Researcher: The target is a DUF4238 domain-containing protein from Pseudomonadaceae: MYKKDHSPHETPSETLDENGNRVKNPNRITVNQHLIPQAHLKEWLGGENLITIYRKQGGDPIYRAPKDAFVVARLWDQPTEQGMIKTNEDNYQQQLTLLAETGSIARSPWITEYFVMLAARAYVAAKERPLYDSIMEPPSWALSQAELEEEEVEQVHETVRMFNGAGNPHASARMVVSGTLTLFFIRDRMLIEDTVWVPFTTRGEKFILPDSNVALYEKRFLALPVSPELVLLDEKLFAKLEEAGQLTPEYLNKRFQESSVRYYVTPK

The starting binder is a nanobody: EVQLVESGGGLVQPGRSLTLSCAASGFNVEDNVMGWYRQAPGKQRELVAAIFYDLTDYADSVKGRFTISRDNAKNSIYLQMNSLRPEDTALYYCAAYLLKTRQRYWGQGTQVTVSS

Here is the predicted structure of the unmutated complex.
Amino acid sequence: MYKKDHSPHETPSETLDENGNRVKNPNRITVNQHLIPQAHLKEWLGGENLITIYRKQGGDPIYRAPKDAFVVARLWDQPTEQGMIKTNEDNYQQQLTLLAETGSIARSPWITEYFVMLAARAYVAAKERPLYDSIMEPPSWALSQAELEEEEVEQVHETVRMFNGAGNPHASARMVVSGTLTLFFIRDRMLIEDTVWVPFTTRGEKFILPDSNVALYEKRFLALPVSPELVLLDEKLFAKLEEAGQLTPEYLNKRFQESSVRYYVTPK
Amino acid sequence: EVQLVESGGGLVQPGRSLTLSCAASGFNVEDNVMGWYRQAPGKQRELVAAIFYDLTDYADSVKGRFTISRDNAKNSIYLQMNSLRPEDTALYYCAAYLLKTRQRYWGQGTQVTVSS
Repeated sequence: MYKKDHSPHETPSETLDENGNRVKNPNRITVNQHLIPQAHLKEWLGGENLITIYRKQGGDPIYRAPKDAFVVARLWDQPTEQGMIKTNEDNYQQQLTLLAETGSIARSPWITEYFVMLAARAYVAAKERPLYDSIMEPPSWALSQAELEEEEVEQVHETVRMFNGAGNPHASARMVVSGTLTLFFIRDRMLIEDTVWVPFTTRGEKFILPDSNVALYEKRFLALPVSPELVLLDEKLFAKLEEAGQLTPEYLNKRFQESSVRYYVTPK
Repeated sequence: EVQLVESGGGLVQPGRSLTLSCAASGFNVEDNVMGWYRQAPGKQRELVAAIFYDLTDYADSVKGRFTISRDNAKNSIYLQMNSLRPEDTALYYCAAYLLKTRQRYWGQGTQVTVSS
């Protein structure tokens, strides 16, 4: 489950013990976790490998590298990060590749799972860190000695995590958060399991990316901005908007901006 | 073979209680996400309650009135429904999501009718 041989993209990191001395991250745990995956944000790159972010209420643009945007200090455990979350993201990216090659969505369930997992991450982050600002607070690249010791407990008590999440004195806080994330993901995935996703492209006004899709999900406005040129829409929503004369980039962007919590990403 | 068998539905007067049961076979309820969903005629299916280990969640419309529980020895989940209202009338489904296989299962449903 937990691997010692990590990719070069995992935390390079220097960790500090209680005395401030550097220690290695021997289990190569992911210190900063994205609420919006880096690969998704990279579709909005502008000049100098930065994305452009606006506050919902307006103001001056904020520029960030994708690795530094929409990130939270380690919230869920490493087995969840490397398992369910990674599989979800890999399946989404594979479906996008297939879409580019064939012009159609072959595996709508993978899009549904990605969409619901974005919402589940946002729910959990809002629940556990309600005041945290994922743009203005700098990412952490170091683990405390207490965090390393807690991670070791997570490895030893893997069976305990599966057996007894909340209320178990040996379960780490991150193991409990992982259980909550799983609960949110599954409960909501079951409700929209039959969604058929269809692409909608623009050559005109480019699509923005809201910082959260929770409000879209709650209103069953199932729309996922994939890139400045592409949104995936629930087929039923697509037909409804088309009939009402509202299937336009301008209307979709208005809904995306309104659904944002604090921020949204623009192509420029 | 995975099976989910609901029972305990019926006709009941407003303000009364019912307990629904769902017996599972082919997997352990303890290790997986389990839930109760409902669908009234002409309505979309909606969440009632979900359980994963000791974590539970409820729809706002039933919170404080309904309780989901799990009995690992009987490999079953339950829904205790108190203070029933006519708007709780629906076909109630047990559901399972198996984490290892990513497979989803629905029971056949059990009807609950709340009427004078």

How does it sit?

Modeller: All structures and binding outcomes here are computed, and none is confirmed by measurement. Numbering runs sequentially along each chain, without an antibody scheme.

The nanobody lies along a target helix. From its CDR2 loop, Phe52 and Leu55 cover the stretch around target Gly179, while Asp57 forms a salt bridge with target Arg187. Binder Val33 and Tyr97 meet target Ile186, and framework residues Tyr37, Leu47 and Trp106 span target Arg187 to Glu193. In CDR3, Arg102 and Arg104 pair with target Glu113 and Glu193, respectively.

Researcher: My colleague thinks Leu55Met+Asp57Trp binds more poorly than the starting design. Is that so?

Modeller: Yes, predicted binding is far weaker. Leu55 originally rests against target Gly179 and Thr180, and Asp57 pairs with target Arg187, but the variant cannot be placed reliably. Replacing that negative charge with a bulky ring may be costly, though the two changes are not separated. The start remains the working design.

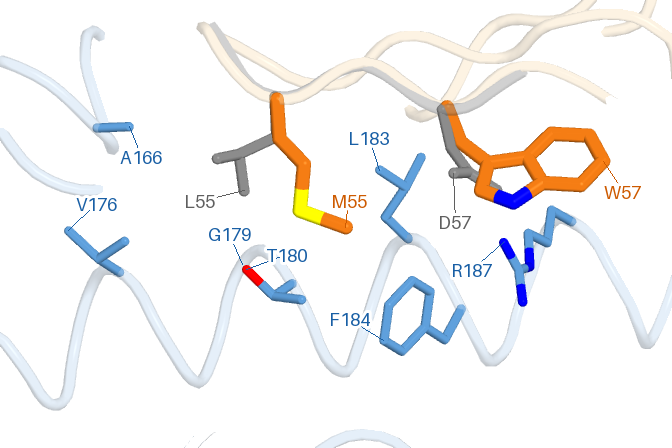
Leu55Met+Asp57Trp laid onto the earlier pose, with old side chains gray, new ones orange, and target residues, including Gly179, Thr180 and Arg187, blue. Dashes in these pictures mark polar contacts in a single prediction; the description keeps to bonds found in a majority of the models.

Researcher: Would Ala50Thr+Tyr97Ile leave binding unaffected?

Modeller: No, it is expected to drop sharply. Ala50 grazes target Leu183 and Arg187, and Tyr97 leans on target Ile186; afterwards, no dependable arrangement emerges. Crowding from threonine or loss of the aromatic ring could be responsible.

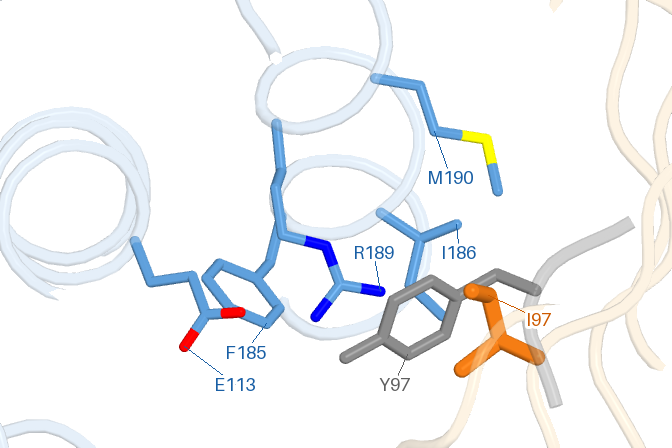
Tyr97Ile near target Glu113, Ile186 and Met190.

Researcher: What does Tyr53Phe+Asp54Glu do to the interaction?

Modeller: Nothing notable; the modelled interaction holds. Unlike Tyr53, which has no steady partner, Phe53 settles against target Val160 and Phe163. Position 54 stays peripheral, and binder Phe52 loses contact with target Leu183. Gain and loss may cancel, and neither change is kept.

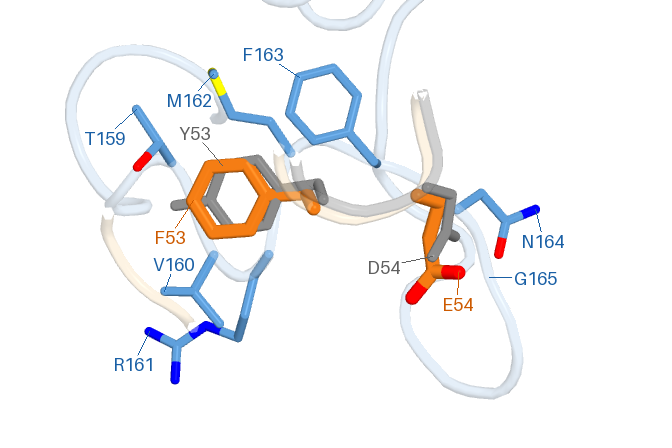
Tyr53Phe+Asp54Glu beside target Val160, Phe163 and Gly165.

Researcher: Describe the predicted consequence of Asp54Ser.

Modeller: None. Asp54 only brushes target Asn164 and Ala166, and serine makes no lasting contact, so this charge seems dispensable. The working design stays as it is.

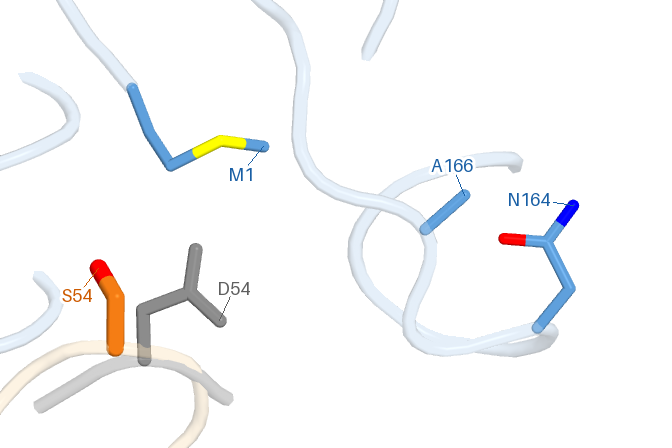
Asp54Ser near target Asn164 and Ala166.

Researcher: Does Val33Ala bind more tightly than the working design?

Modeller: No, computed binding is essentially unchanged. Both side chains reach target Ile186, suggesting that a methyl group is enough for this hydrophobic contact. Valine stays.

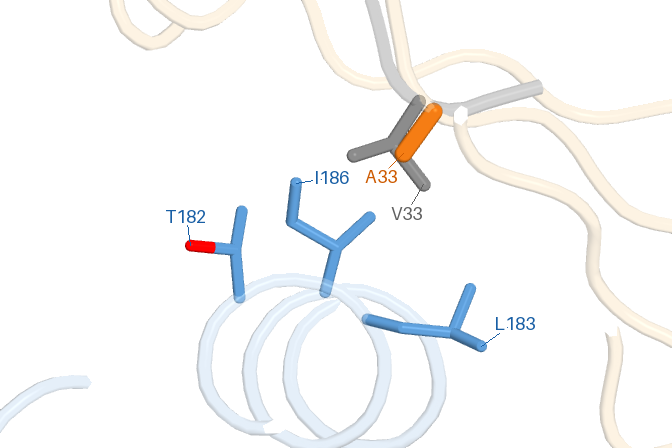
Val33Ala with target Thr182, Leu183 and Ile186.

Researcher: Does Asp57Ile retain, exceed or fall short of the working design's binding?

Modeller: It falls far short in the prediction. Isoleucine cannot reproduce aspartate's salt bridge to target Arg187, and the binder's placement becomes uncertain. This lone change points to the charge pair as an anchor, so Asp57 stays.

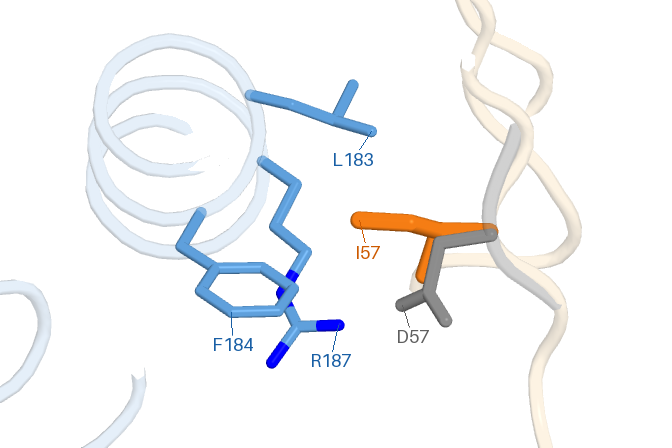
Asp57Ile overlaid on the earlier pose near target Leu183, Phe184 and Arg187.

Researcher: My colleague thinks Phe52Tyr binds more poorly than the working design. What is your opinion?

Modeller: It is predicted to bind more strongly, and Tyr52 joins the working design. Both rings lie against target Gly179, Thr182 and Leu183, where glycine's lack of a side chain plausibly leaves room for a flat ring. Tyrosine adds a hydroxyl but no new partner, so the contacts do not explain the gain.

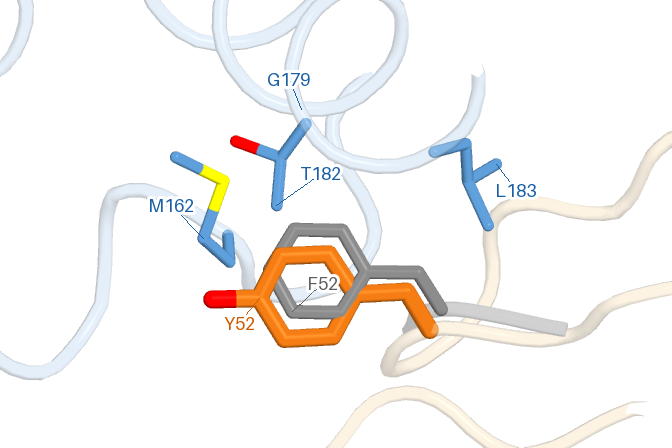
Phe52Tyr beside target Gly179, Thr182 and Leu183.

Researcher: Is it true that Thr56Ile would leave binding unaffected?

Modeller: Yes, essentially, according to the prediction. Either residue merely skims target Leu183, so the extra hydrophobic surface probably has little to bury against. The change is not carried forward.

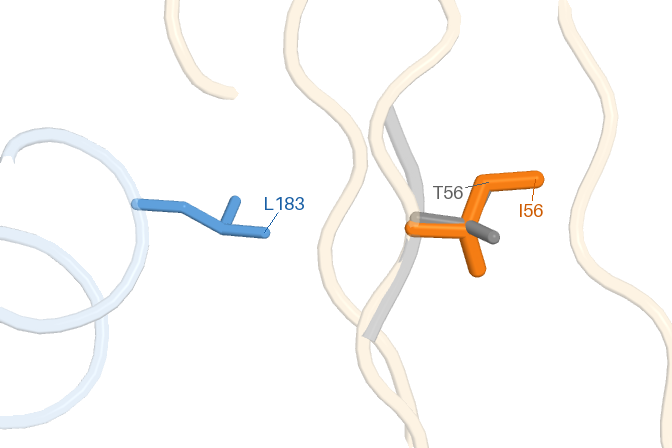
Thr56Ile near target Leu183.

Researcher: Say what Arg104Tyr does to the interaction.

Modeller: It greatly loosens the modelled interaction. Arg104 lies against target Arg189 and Met190 and forms a salt bridge with Glu193. Tyrosine keeps that packing and removes the positive charge next to Arg189, but it loses the link to Glu193, and the binder shifts. The lost link or the rigid ring may outweigh any relief from repulsion. Arginine stays.

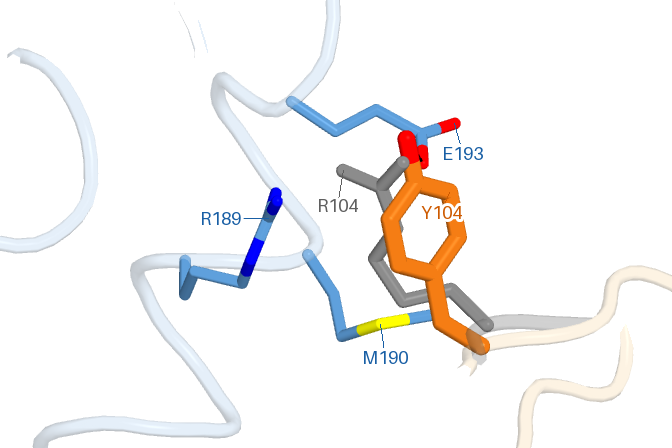
Arg104Tyr with target Arg189, Met190 and Glu193.

Researcher: What is the expected effect of Val33Leu+Asp57Gln on binding?

Modeller: Decline. It is a large one, and both changes are dropped. Val33 touches target Ile186 and Asp57 pairs with target Arg187, whereas the variant's contacts are too uncertain to describe. Neutral glutamine cannot form the salt bridge, which fits the other changes at 57, although the larger leucine may contribute.

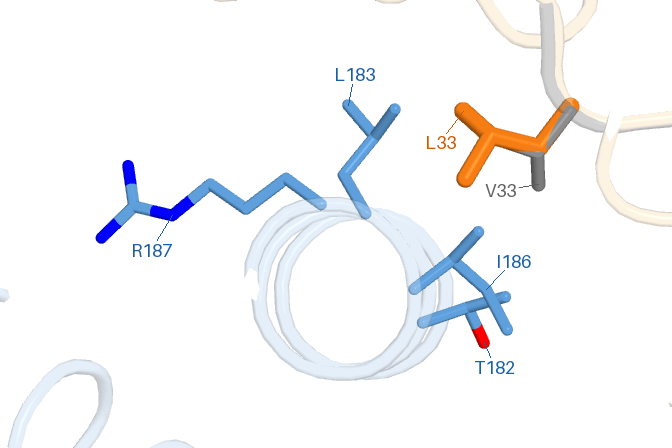
Val33Leu superimposed on the earlier pose near target Leu183 and Ile186.

Researcher: Does Tyr52Gln bind more tightly than the working design?

Modeller: No, predicted binding is far weaker. Tyr52 covers target Gly179, Thr182 and Leu183, while the glutamine variant finds no convincing fit. A flexible, polar side chain probably cannot replace the broad face that phenylalanine and tyrosine both offer. Tyr52 stays.

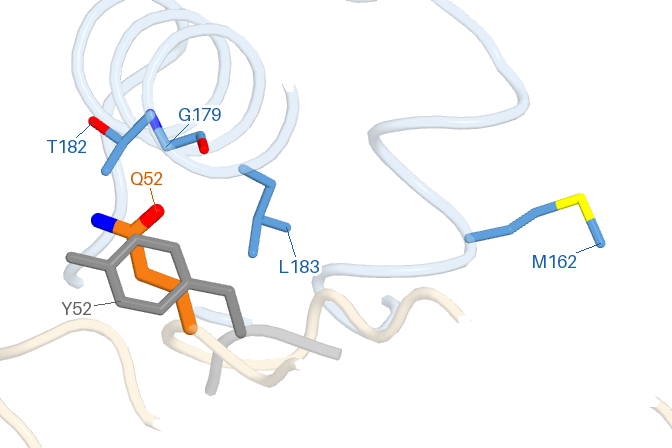
Tyr52Gln beside target Gly179, Thr182 and Leu183.

Researcher: Does Ala96Lys+Arg104Lys match, exceed or fall short of the working design?

Modeller: Its computed binding falls far short, so it is set aside. Ala96 sits at the edge of target Met190 and Arg104 reaches target Glu193; with both lysines, the binding geometry is unresolved. Lysine preserves the charge at 104, so a long, charged residue at 96 is a reasonable suspect, but neither change is isolated.

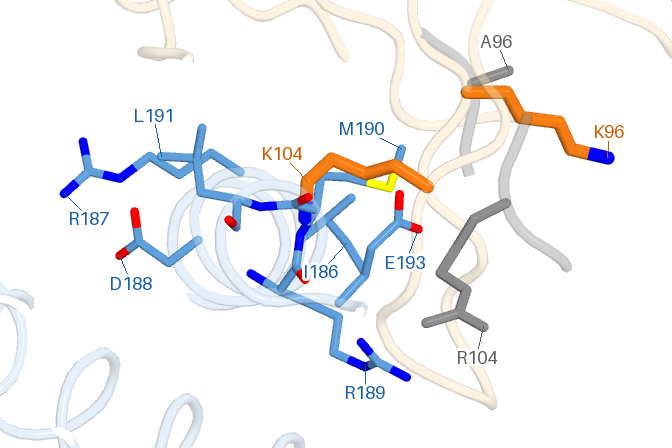
Ala96Lys+Arg104Lys laid onto the earlier pose near target Arg189, Met190 and Glu193.

Researcher: My colleague expects Asp57Gln+Arg102Ser to bind more poorly. Do you agree?

Modeller: Yes, it is predicted to bind far more poorly, and it is not kept. The changes remove the charges that pair with target Arg187 and Glu113, and no trustworthy pose results. Every other variant lacking Asp57 also fares badly, so this says little about Arg102 itself.

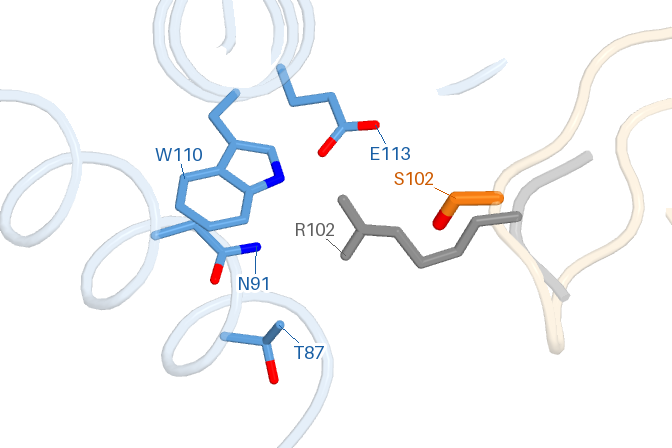
Arg102Ser overlaid on the earlier pose near target Thr87, Asn91 and Glu113.

Researcher: Would Lys100Asp+Arg104Ser leave binding unaffected?

Modeller: No, predicted binding rises, and both changes enter the working design. Ser104 still touches target Met190, replaces the salt bridge to Glu193 with a hydrogen bond, and puts no positive charge beside Arg189. Elsewhere, binder Ala50 and Asp57 close onto target Leu183, and binder Tyr97 gains a hydrogen bond to target Glu113. Position 100 has no steady target contact before or after. This variant alone cannot show which change matters.

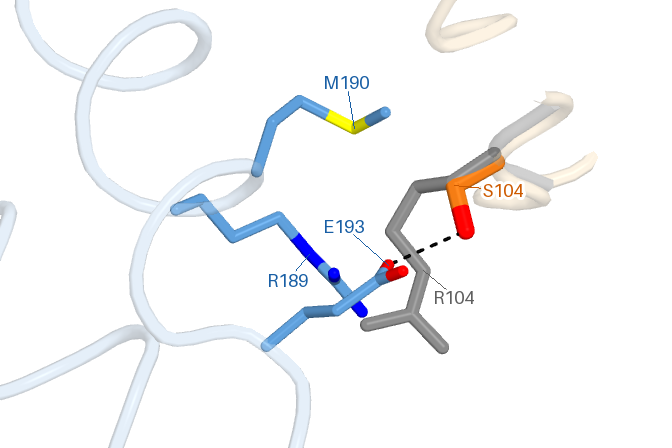
Arg104Ser with target Arg189, Met190 and Glu193.

Researcher: What does Ser104Arg do to the interaction?

Modeller: Nothing notable in the prediction, so serine stays. Arginine regains its salt bridge with target Glu193, along with its proximity to the like-charged Arg189. Binder Tyr37 gains packing against target Arg187, while Asp57's contact with target Leu183 and Tyr97's hydrogen bond disappear. Since restoring arginine costs so little, Lys100Asp probably accounts for much of the previous gain, though direct contacts do not explain how.

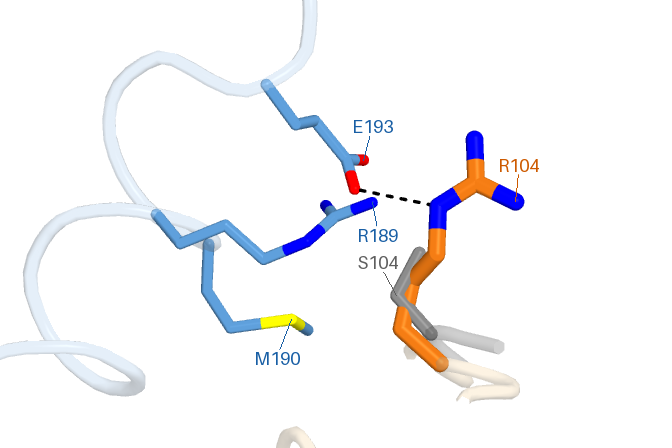
Ser104Arg with target Arg189, Met190 and Glu193.

Researcher: Which design comes out best overall?

Modeller: The one carrying Phe52Tyr+Lys100Asp+Arg104Ser, which is predicted to bind far better than the start: EVQLVESGGGLVQPGRSLTLSCAASGFNVEDNVMGWYRQAPGKQRELVAAIYYDLTDYADSVKGRFTISRDNAKNSIYLQMNSLRPEDTALYYCAAYLLDTRQSYWGQGTQVTVSS

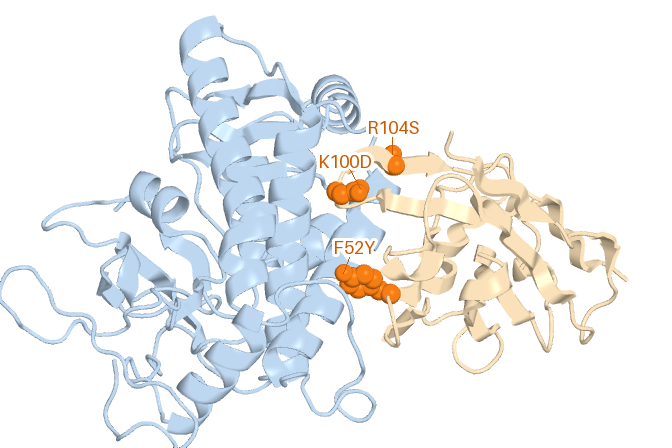
The final complex, with the target pale blue, the binder pale orange, and the side chains changed by Phe52Tyr+Lys100Asp+Arg104Ser as orange spheres.

Researcher: What does this target want from a binder?

Modeller: The predictions favor hydrophobic packing along the target helix, secured by polar links. On the binder, that means aspartate at 57 facing target Arg187 and an aromatic ring at 52, preferably tyrosine, over target Gly179. Binder Tyr37, Leu47, Tyr97 and Trp106 carry much of the remaining interface, although none is changed on its own.

At binder position 104, serine and arginine both reach target Glu193 and fare similarly alongside Asp100, which itself appears preferable to lysine. Positions 33, 53, 54 and 56 tolerate some modest changes without benefit. The predictions argue against removing the charge at 57, losing the ring at 52 or placing tyrosine at 104, and against Ala50Thr+Tyr97Ile and Ala96Lys+Arg104Lys as pairs.